Q: What is the target, and where does the binder sit?

A: It is a COX assembly mitochondrial protein from Coccoidea, the scale insects, or possibly one domain of it. The site is mostly helical and mixes hydrophobic side chains with many charged ones. Structures and outcomes alike are computed, reflecting how a model judges the interface, and none is measured.

Q: These are the starting sequences, the second a minibinder of four helices.

Target: MSENSNEKPKKSRYGPHGVGNPDDLSLRKMELNILIPQYRREIVKNEKCPKEIDEYQNCVLEHGLFKASISCRSEKVALHNCLEFWNDDEELFLRAKKRYLEERSEYRRTGVSKDNREIVEQYLEDKKKEQEQNNQLS

Binder: DEEDDEELEELIEEFPAELFKILEKALKSGSKLSSSSVFYAMNFAFMAFVDRIDDEQEEKVLSSGFVDLFNKFYDFILFLPN

Predicted starting complex, target first:
Amino acid sequence: MSENSNEKPKKSRYGPHGVGNPDDLSLRKMELNILIPQYRREIVKNEKCPKEIDEYQNCVLEHGLFKASISCRSEKVALHNCLEFWNDDEELFLRAKKRYLEERSEYRRTGVSKDNREIVEQYLEDKKKEQEQNNQLS
Amino acid sequence: DEEDDEELEELIEEFPAELFKILEKALKSGSKLSSSSVFYAMNFAFMAFVDRIDDEQEEKVLSSGFVDLFNKFYDFILFLPN
């Protein structure tokens, strides 16, 4: 390893869509320290802290998103504590890493994020329903 | 170096606006756009950002306030209903 590892071009020119090699398993510091931990947090939300998530989200639905920071503080603290408890779990980190790499590989292979497409589709459906509700005032 | 710093600063300034657009769409959709969907949209946007910077630029981003701002966006999406 006598070559300088920083000599690679800084823009993504690899892979079929120019967003990286789908078969590359290497990870940048930001992926290891930010993205993969967020994938772990998503797993924790669904598997380890579902009660805390449910109670917080129900409180938010009752009081509204912006008032929730005041009205749902205890629920938010309970959720935060539960998420933080699992924040360093190595088994969940390895599961998150595998899931992240699989989704990154698929994105690099296709050039399009499925979740980004799904968000656009949901946004358009919501706008359609808002327009229909406004037109059907009774 | 200076050109690289200006390019990176522009990316750091523009990326939060993109995240705000995602969050705005989630807020306007109410109960239909889940926190999980916003989570994935933000992660793929951030993954694309990371892929556009080199190792030296990455160290500058890690030492800046950008990472803390990005993590605050993740905390905010926990307030969105499923």

Each round alters the parent sequence, the best design so far. What comes of M to E at position 47 with F to V at position 79?

A: Predicted affinity is much lower. The binder's M47, in helix 2, lies against target Y100, R104 and Y107, while its F79, in helix 4, meets target Y56, L65 and K76. The variant has no reliable pose. Burying a charge and shrinking an aromatic could each be costly, and the pair doesn't separate them.

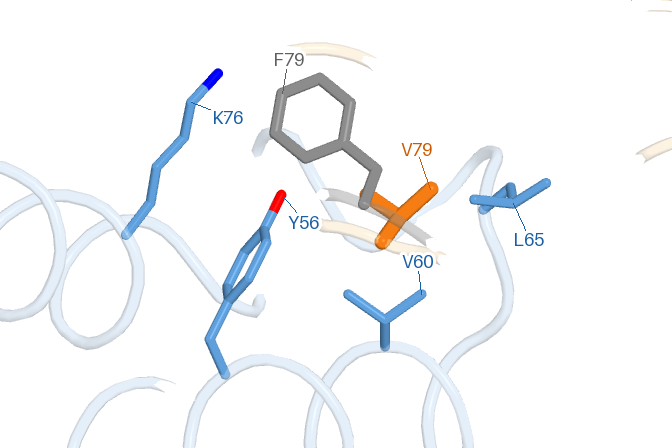
F to V at position 79 near target Y56, L65 and K76, with the old side chain gray, the new one orange and target residues blue. Here and below, any dashes link polar atoms that lie close in one sampled model; the discussion ignores those that don't recur across predictions.

Q: What about Y to F at position 40 and V to Y at position 61?

A: The pair lowers predicted affinity. In helix 2, Y40 rests on target Y39, E103 and D115, but F40, lacking the hydroxyl, keeps only Y39. In helix 3, V61 sits against target M30, which the bulkier Y61 only grazes, although binder F66 now reaches it. Either substitution could be responsible.

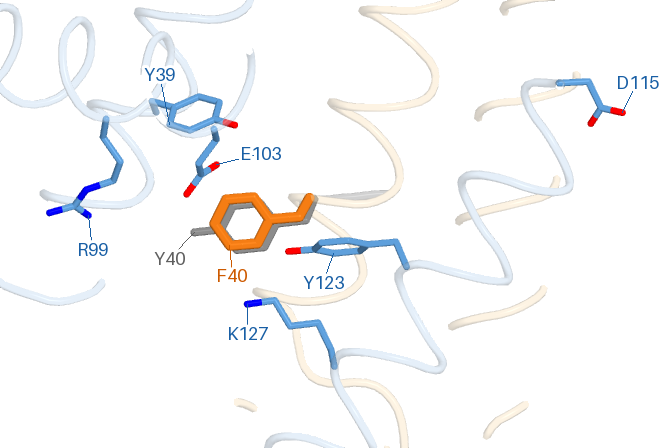
Y to F at position 40, with target Y39, E103 and D115.

Q: And E to R at position 59?

A: Predicted affinity falls sharply. E59, in helix 3, forms a salt bridge with target K29, and with R59 no dependable pose emerges. A positive charge facing K29, with target R28 next door, probably turns attraction into repulsion.

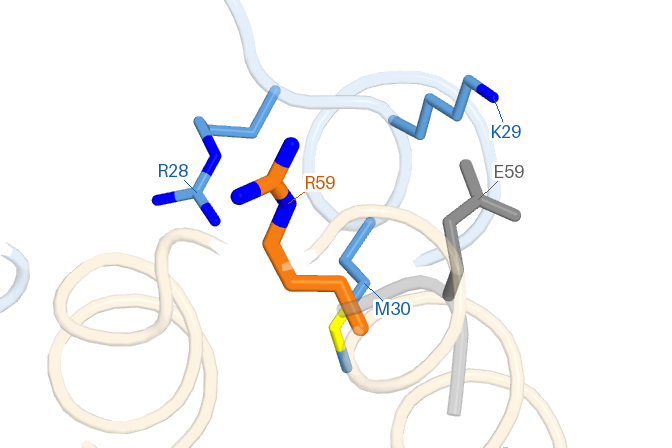
E to R at position 59, laid onto the parent's pose beside target R28, K29 and M30.

Q: How does F to Y at position 70 fare?

A: Its predicted affinity is lower. Both rings lie against target I34 from helix 4. Binder Y74 gains target R41, while binder K32 and L33 lose target Q122. The added hydroxyl may be poorly suited to a hydrophobic spot, but the contacts don't settle that.

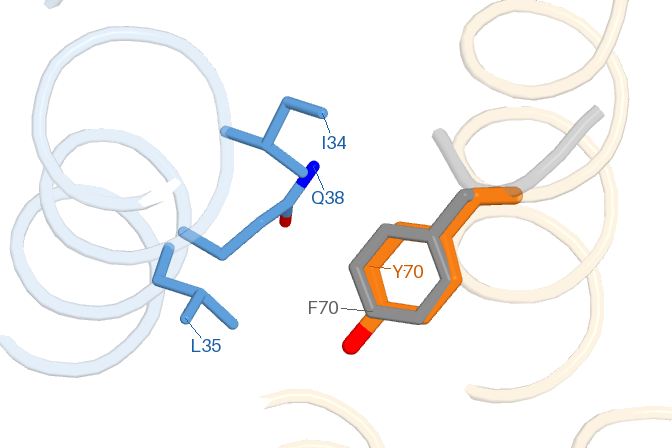
F to Y at position 70, with target I34, L35 and Q38.

Q: What happens with F to Q at position 44 and L to F at position 78?

A: Predicted affinity is higher, and this becomes the parent sequence. In helix 4, L78 meets only target R41, whereas F78 also reaches K45, I53 and L83 and makes a backbone hydrogen bond to K45. The larger ring seems to fill a pocket there. In helix 2, Q44 keeps F44's contact with target Y107, loses E103, and turns a contact with S113 into a hydrogen bond. This round alone can't divide the credit.

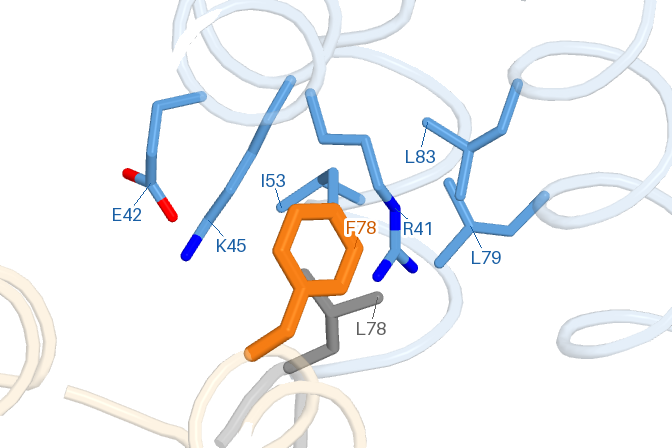
L to F at position 78, with target R41, K45, I53 and L83.

Q: What does E to Y at position 7 do?

A: It lowers predicted affinity. Neither residue makes lasting contact with the target from this spot in helix 1. Elsewhere, binder Q44 loses target Y107 and binder S35 regains a hydrogen bond to target K45, leaving no clear explanation.

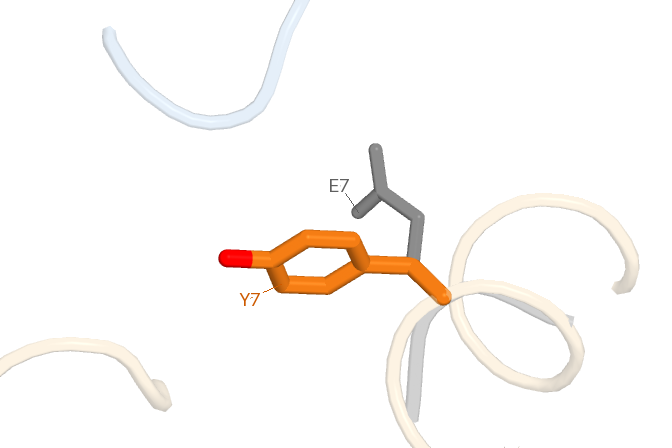
E to Y at position 7, with the old binder laid onto the new pose and no target residue close enough to draw.

Q: And F to I at position 78?

A: Predicted affinity drops. I78 gives up all of F78's contacts, with target R41, K45, I53 and L83, and makes only a backbone hydrogen bond to target Q57. A shorter, branched side chain apparently can't span the pocket.

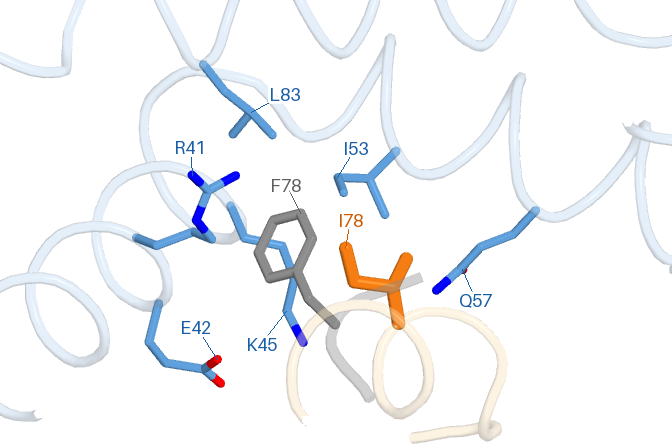
F to I at position 78, with target R41, K45, I53, Q57 and L83.

Q: What about D to E at position 75?

A: Predicted affinity is about the same, so the parent sequence stays. Either acid forms a salt bridge from helix 4 to target R41, though with E75 the binder's N71 loses its hydrogen bond to target Q38. The extra length appears to be tolerated.

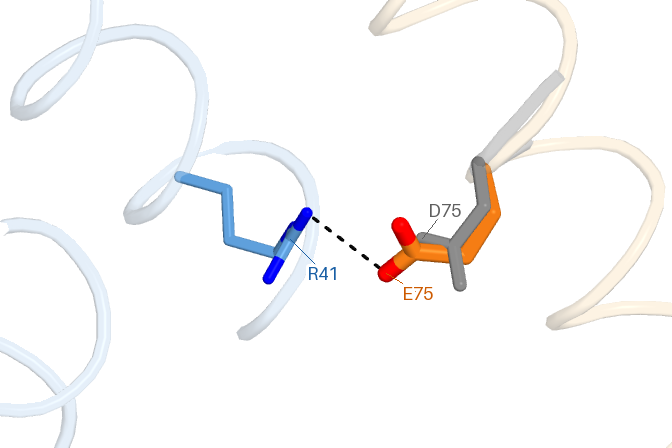
D to E at position 75, with target R41.

Q: How does K to Y at position 32 turn out?

A: The variant has lower predicted affinity. In this parent, neither residue holds the target from the loop after helix 1. Binder S35 and L80 even gain hydrogen bonds, to target K45 and Q57, so the contacts don't account for the loss.

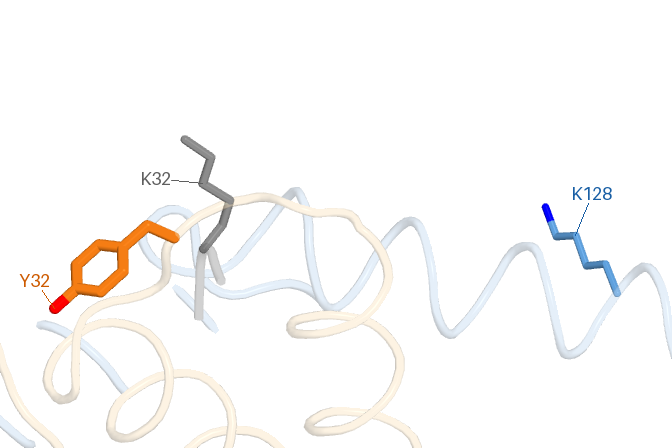
K to Y at position 32, with target K128.

Q: And D to E at position 4?

A: Predicted affinity is essentially unchanged, and the substitution isn't kept. D4, in helix 1, pairs with target K10 in the starting design, but by now neither acid has a stable partner, and the charge stays the same.

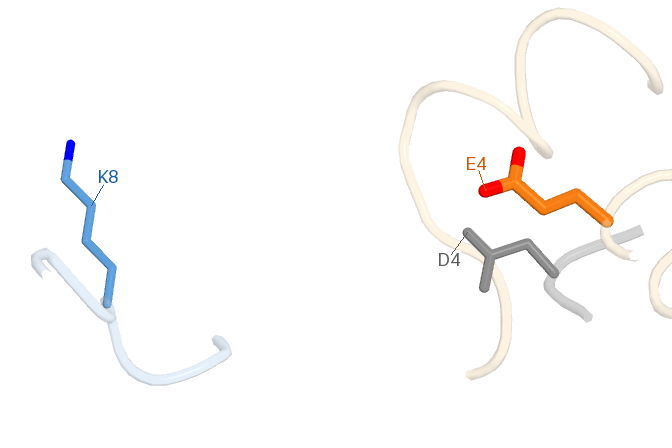
D to E at position 4, with target K8.

Q: What comes of Y to F at position 40 with F to L at position 78?

A: Together they lower predicted affinity. In this parent, Y40 hydrogen bonds to target R99 and E103, while F40 merely leans on E103. L78 keeps target R41 and K45 but loses I53, L83 and the backbone hydrogen bond. Both the missing hydroxyl and the emptier pocket plausibly contribute.

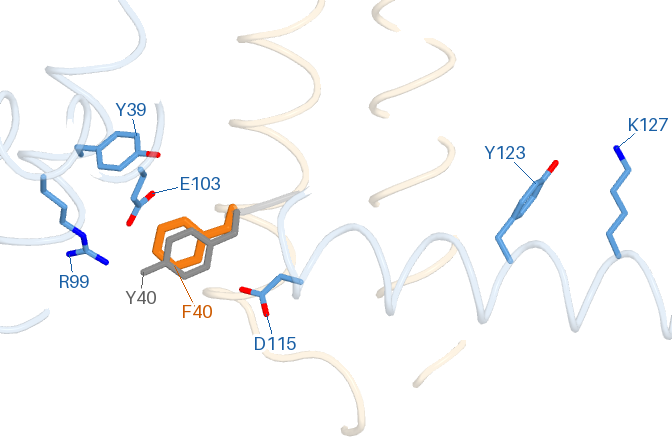
Y to F at position 40, with target R99 and E103.

Q: What about L to I at position 33, R to A at position 52 and F to L at position 79?

A: Predicted affinity holds about level, and none is carried forward. I33, in a loop, brushes target I119, where L33 has no lasting contact. In helix 2, R52 grazes target K10, and A52 grazes K11 and R13 instead. L79 keeps target Y56 but loses the target's own L79. Hydrogen bonds gained by binder S35 and L80 may offset that.

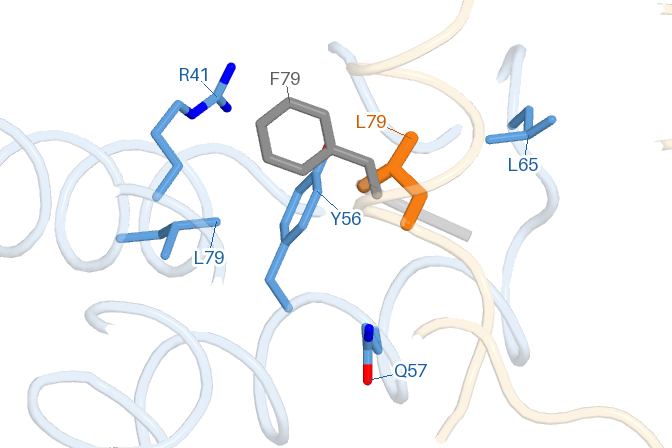
F to L at position 79, with target Y56 and L79.

Q: And N to Y at position 71?

A: Predicted affinity rises, giving a new parent sequence. N71, in helix 4, hydrogen bonds to target Q38, whereas Y71 lies against target I34. Covering that hydrophobic side chain with a ring seems worth more than the polar contact, even though binder F46 loses target M30 and I34.

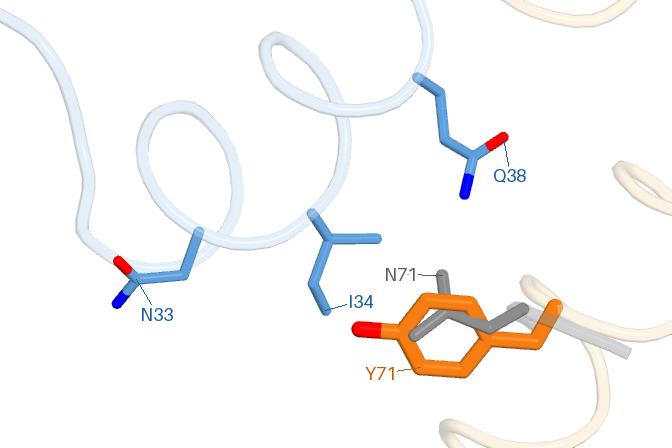
N to Y at position 71, with target N33, I34 and Q38.

Q: What does F to I at position 78 do in this parent?

A: Predicted affinity is far lower. The contacts with target R41, K45, I53 and L83 again vanish, and I78 lies by target Y56 and Q57 instead. Binder Y71 also moves from target I34 to Q38, and binder F70 and F79 lose target M30 and L79, respectively. This suggests that F78 holds much of helix 4 in place.

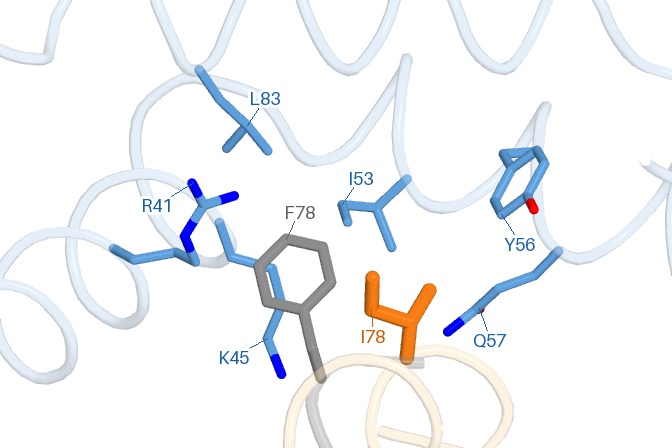
F to I at position 78, with target R41, K45, I53, Y56, Q57 and L83.

Q: How about F to L at position 46, R to A at position 52 and F to L at position 66?

A: Predicted affinity is higher, and all three enter the parent sequence. In helix 2, L46 meets target L35 just as F46 does, and A52 gives up R52's faint touch on target K10. Position 66, in helix 4, has no lasting target contact either way. The contacts don't explain the gain. Easier packing within the binder, or less positive charge near a basic patch, might contribute.

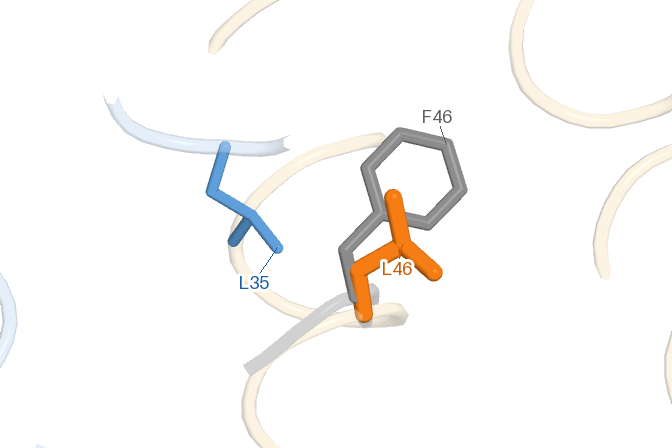
F to L at position 46, with target L35.

Q: And K to Q at position 32, V to T at position 50 and I to V at position 53?

A: This set gives lower predicted affinity, so the parent sequence stands. Position 32 stays clear of the target. T50, ending helix 2, keeps V50's contacts with target R28, M30 and E31 but loses a backbone hydrogen bond to K11. In the following loop, V53 keeps the backbone bond to target R28 and adds M30. Binder F70 shifts from target M30 to I34, and binder E59 loses its packing against target K29. A polar threonine may suit this spot poorly, but no substitution is isolated.

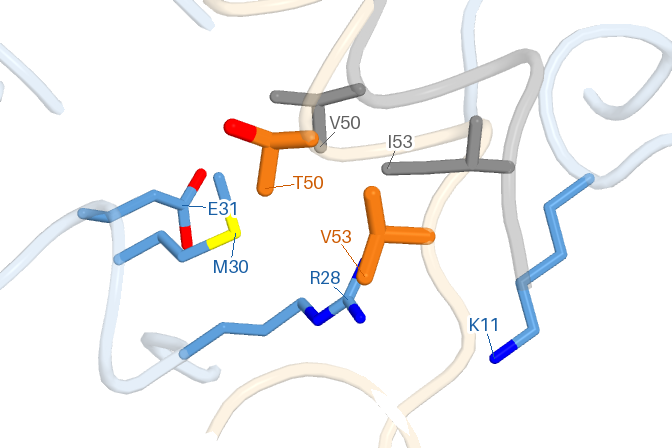
V to T at position 50 and I to V at position 53, with target K11, R28, M30 and E31.

Q: Which design comes out best overall?

A: The one carrying F to Q at position 44, F to L at positions 46 and 66, R to A at position 52, N to Y at position 71 and L to F at position 78. Its predicted affinity is much higher than the starting design's, and its interface is modelled with confidence.

Final binder: DEEDDEELEELIEEFPAELFKILEKALKSGSKLSSSSVFYAMNQALMAFVDAIDDEQEEKVLSSGLVDLFYKFYDFIFFLPN

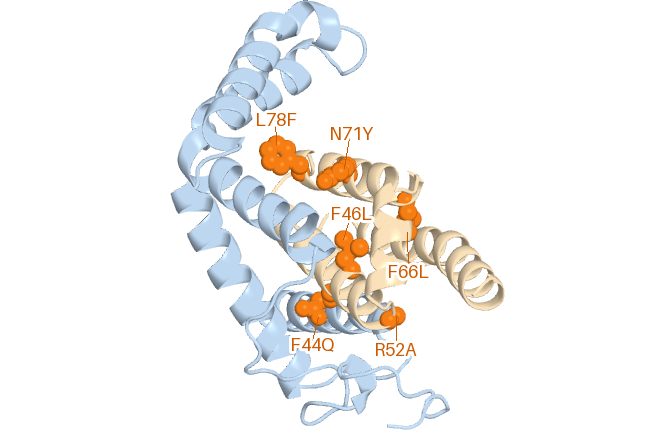
The whole final complex, with the target pale blue, the binder pale orange and side chains that differ from the start as orange spheres.

Q: What does this target want from a binder?

A: The predictions favor two aromatic residues in binder helix 4. F78 fills the pocket of target R41, K45, I53 and L83, and Y71 covers target I34, also hydrogen bonding to the N33 backbone in the final design.

They also favor acids facing the target's basic residues. The evidence is strongest for E59 opposite target K29, and either D or E serves at position 75 opposite target R41. Binder D55 and E58 pair with target R28, and D51 with target K11 and R108, though these three are never varied.

Hydrophobic binder residues supply much of the rest: M47 against target Y100 and Y107, L46 against L35, F79 against Y56, and F49, V50, V61, L62 and F70 around M30.

The predictions disfavor arginine at binder position 59, isoleucine at 78 and tyrosine at 7, 32 or 70. Less certainly, since these come only in combinations, they argue against leucine at 78, removing the hydroxyl at 40, an acid at 47, threonine at 50, tyrosine at 61 and valine at 79.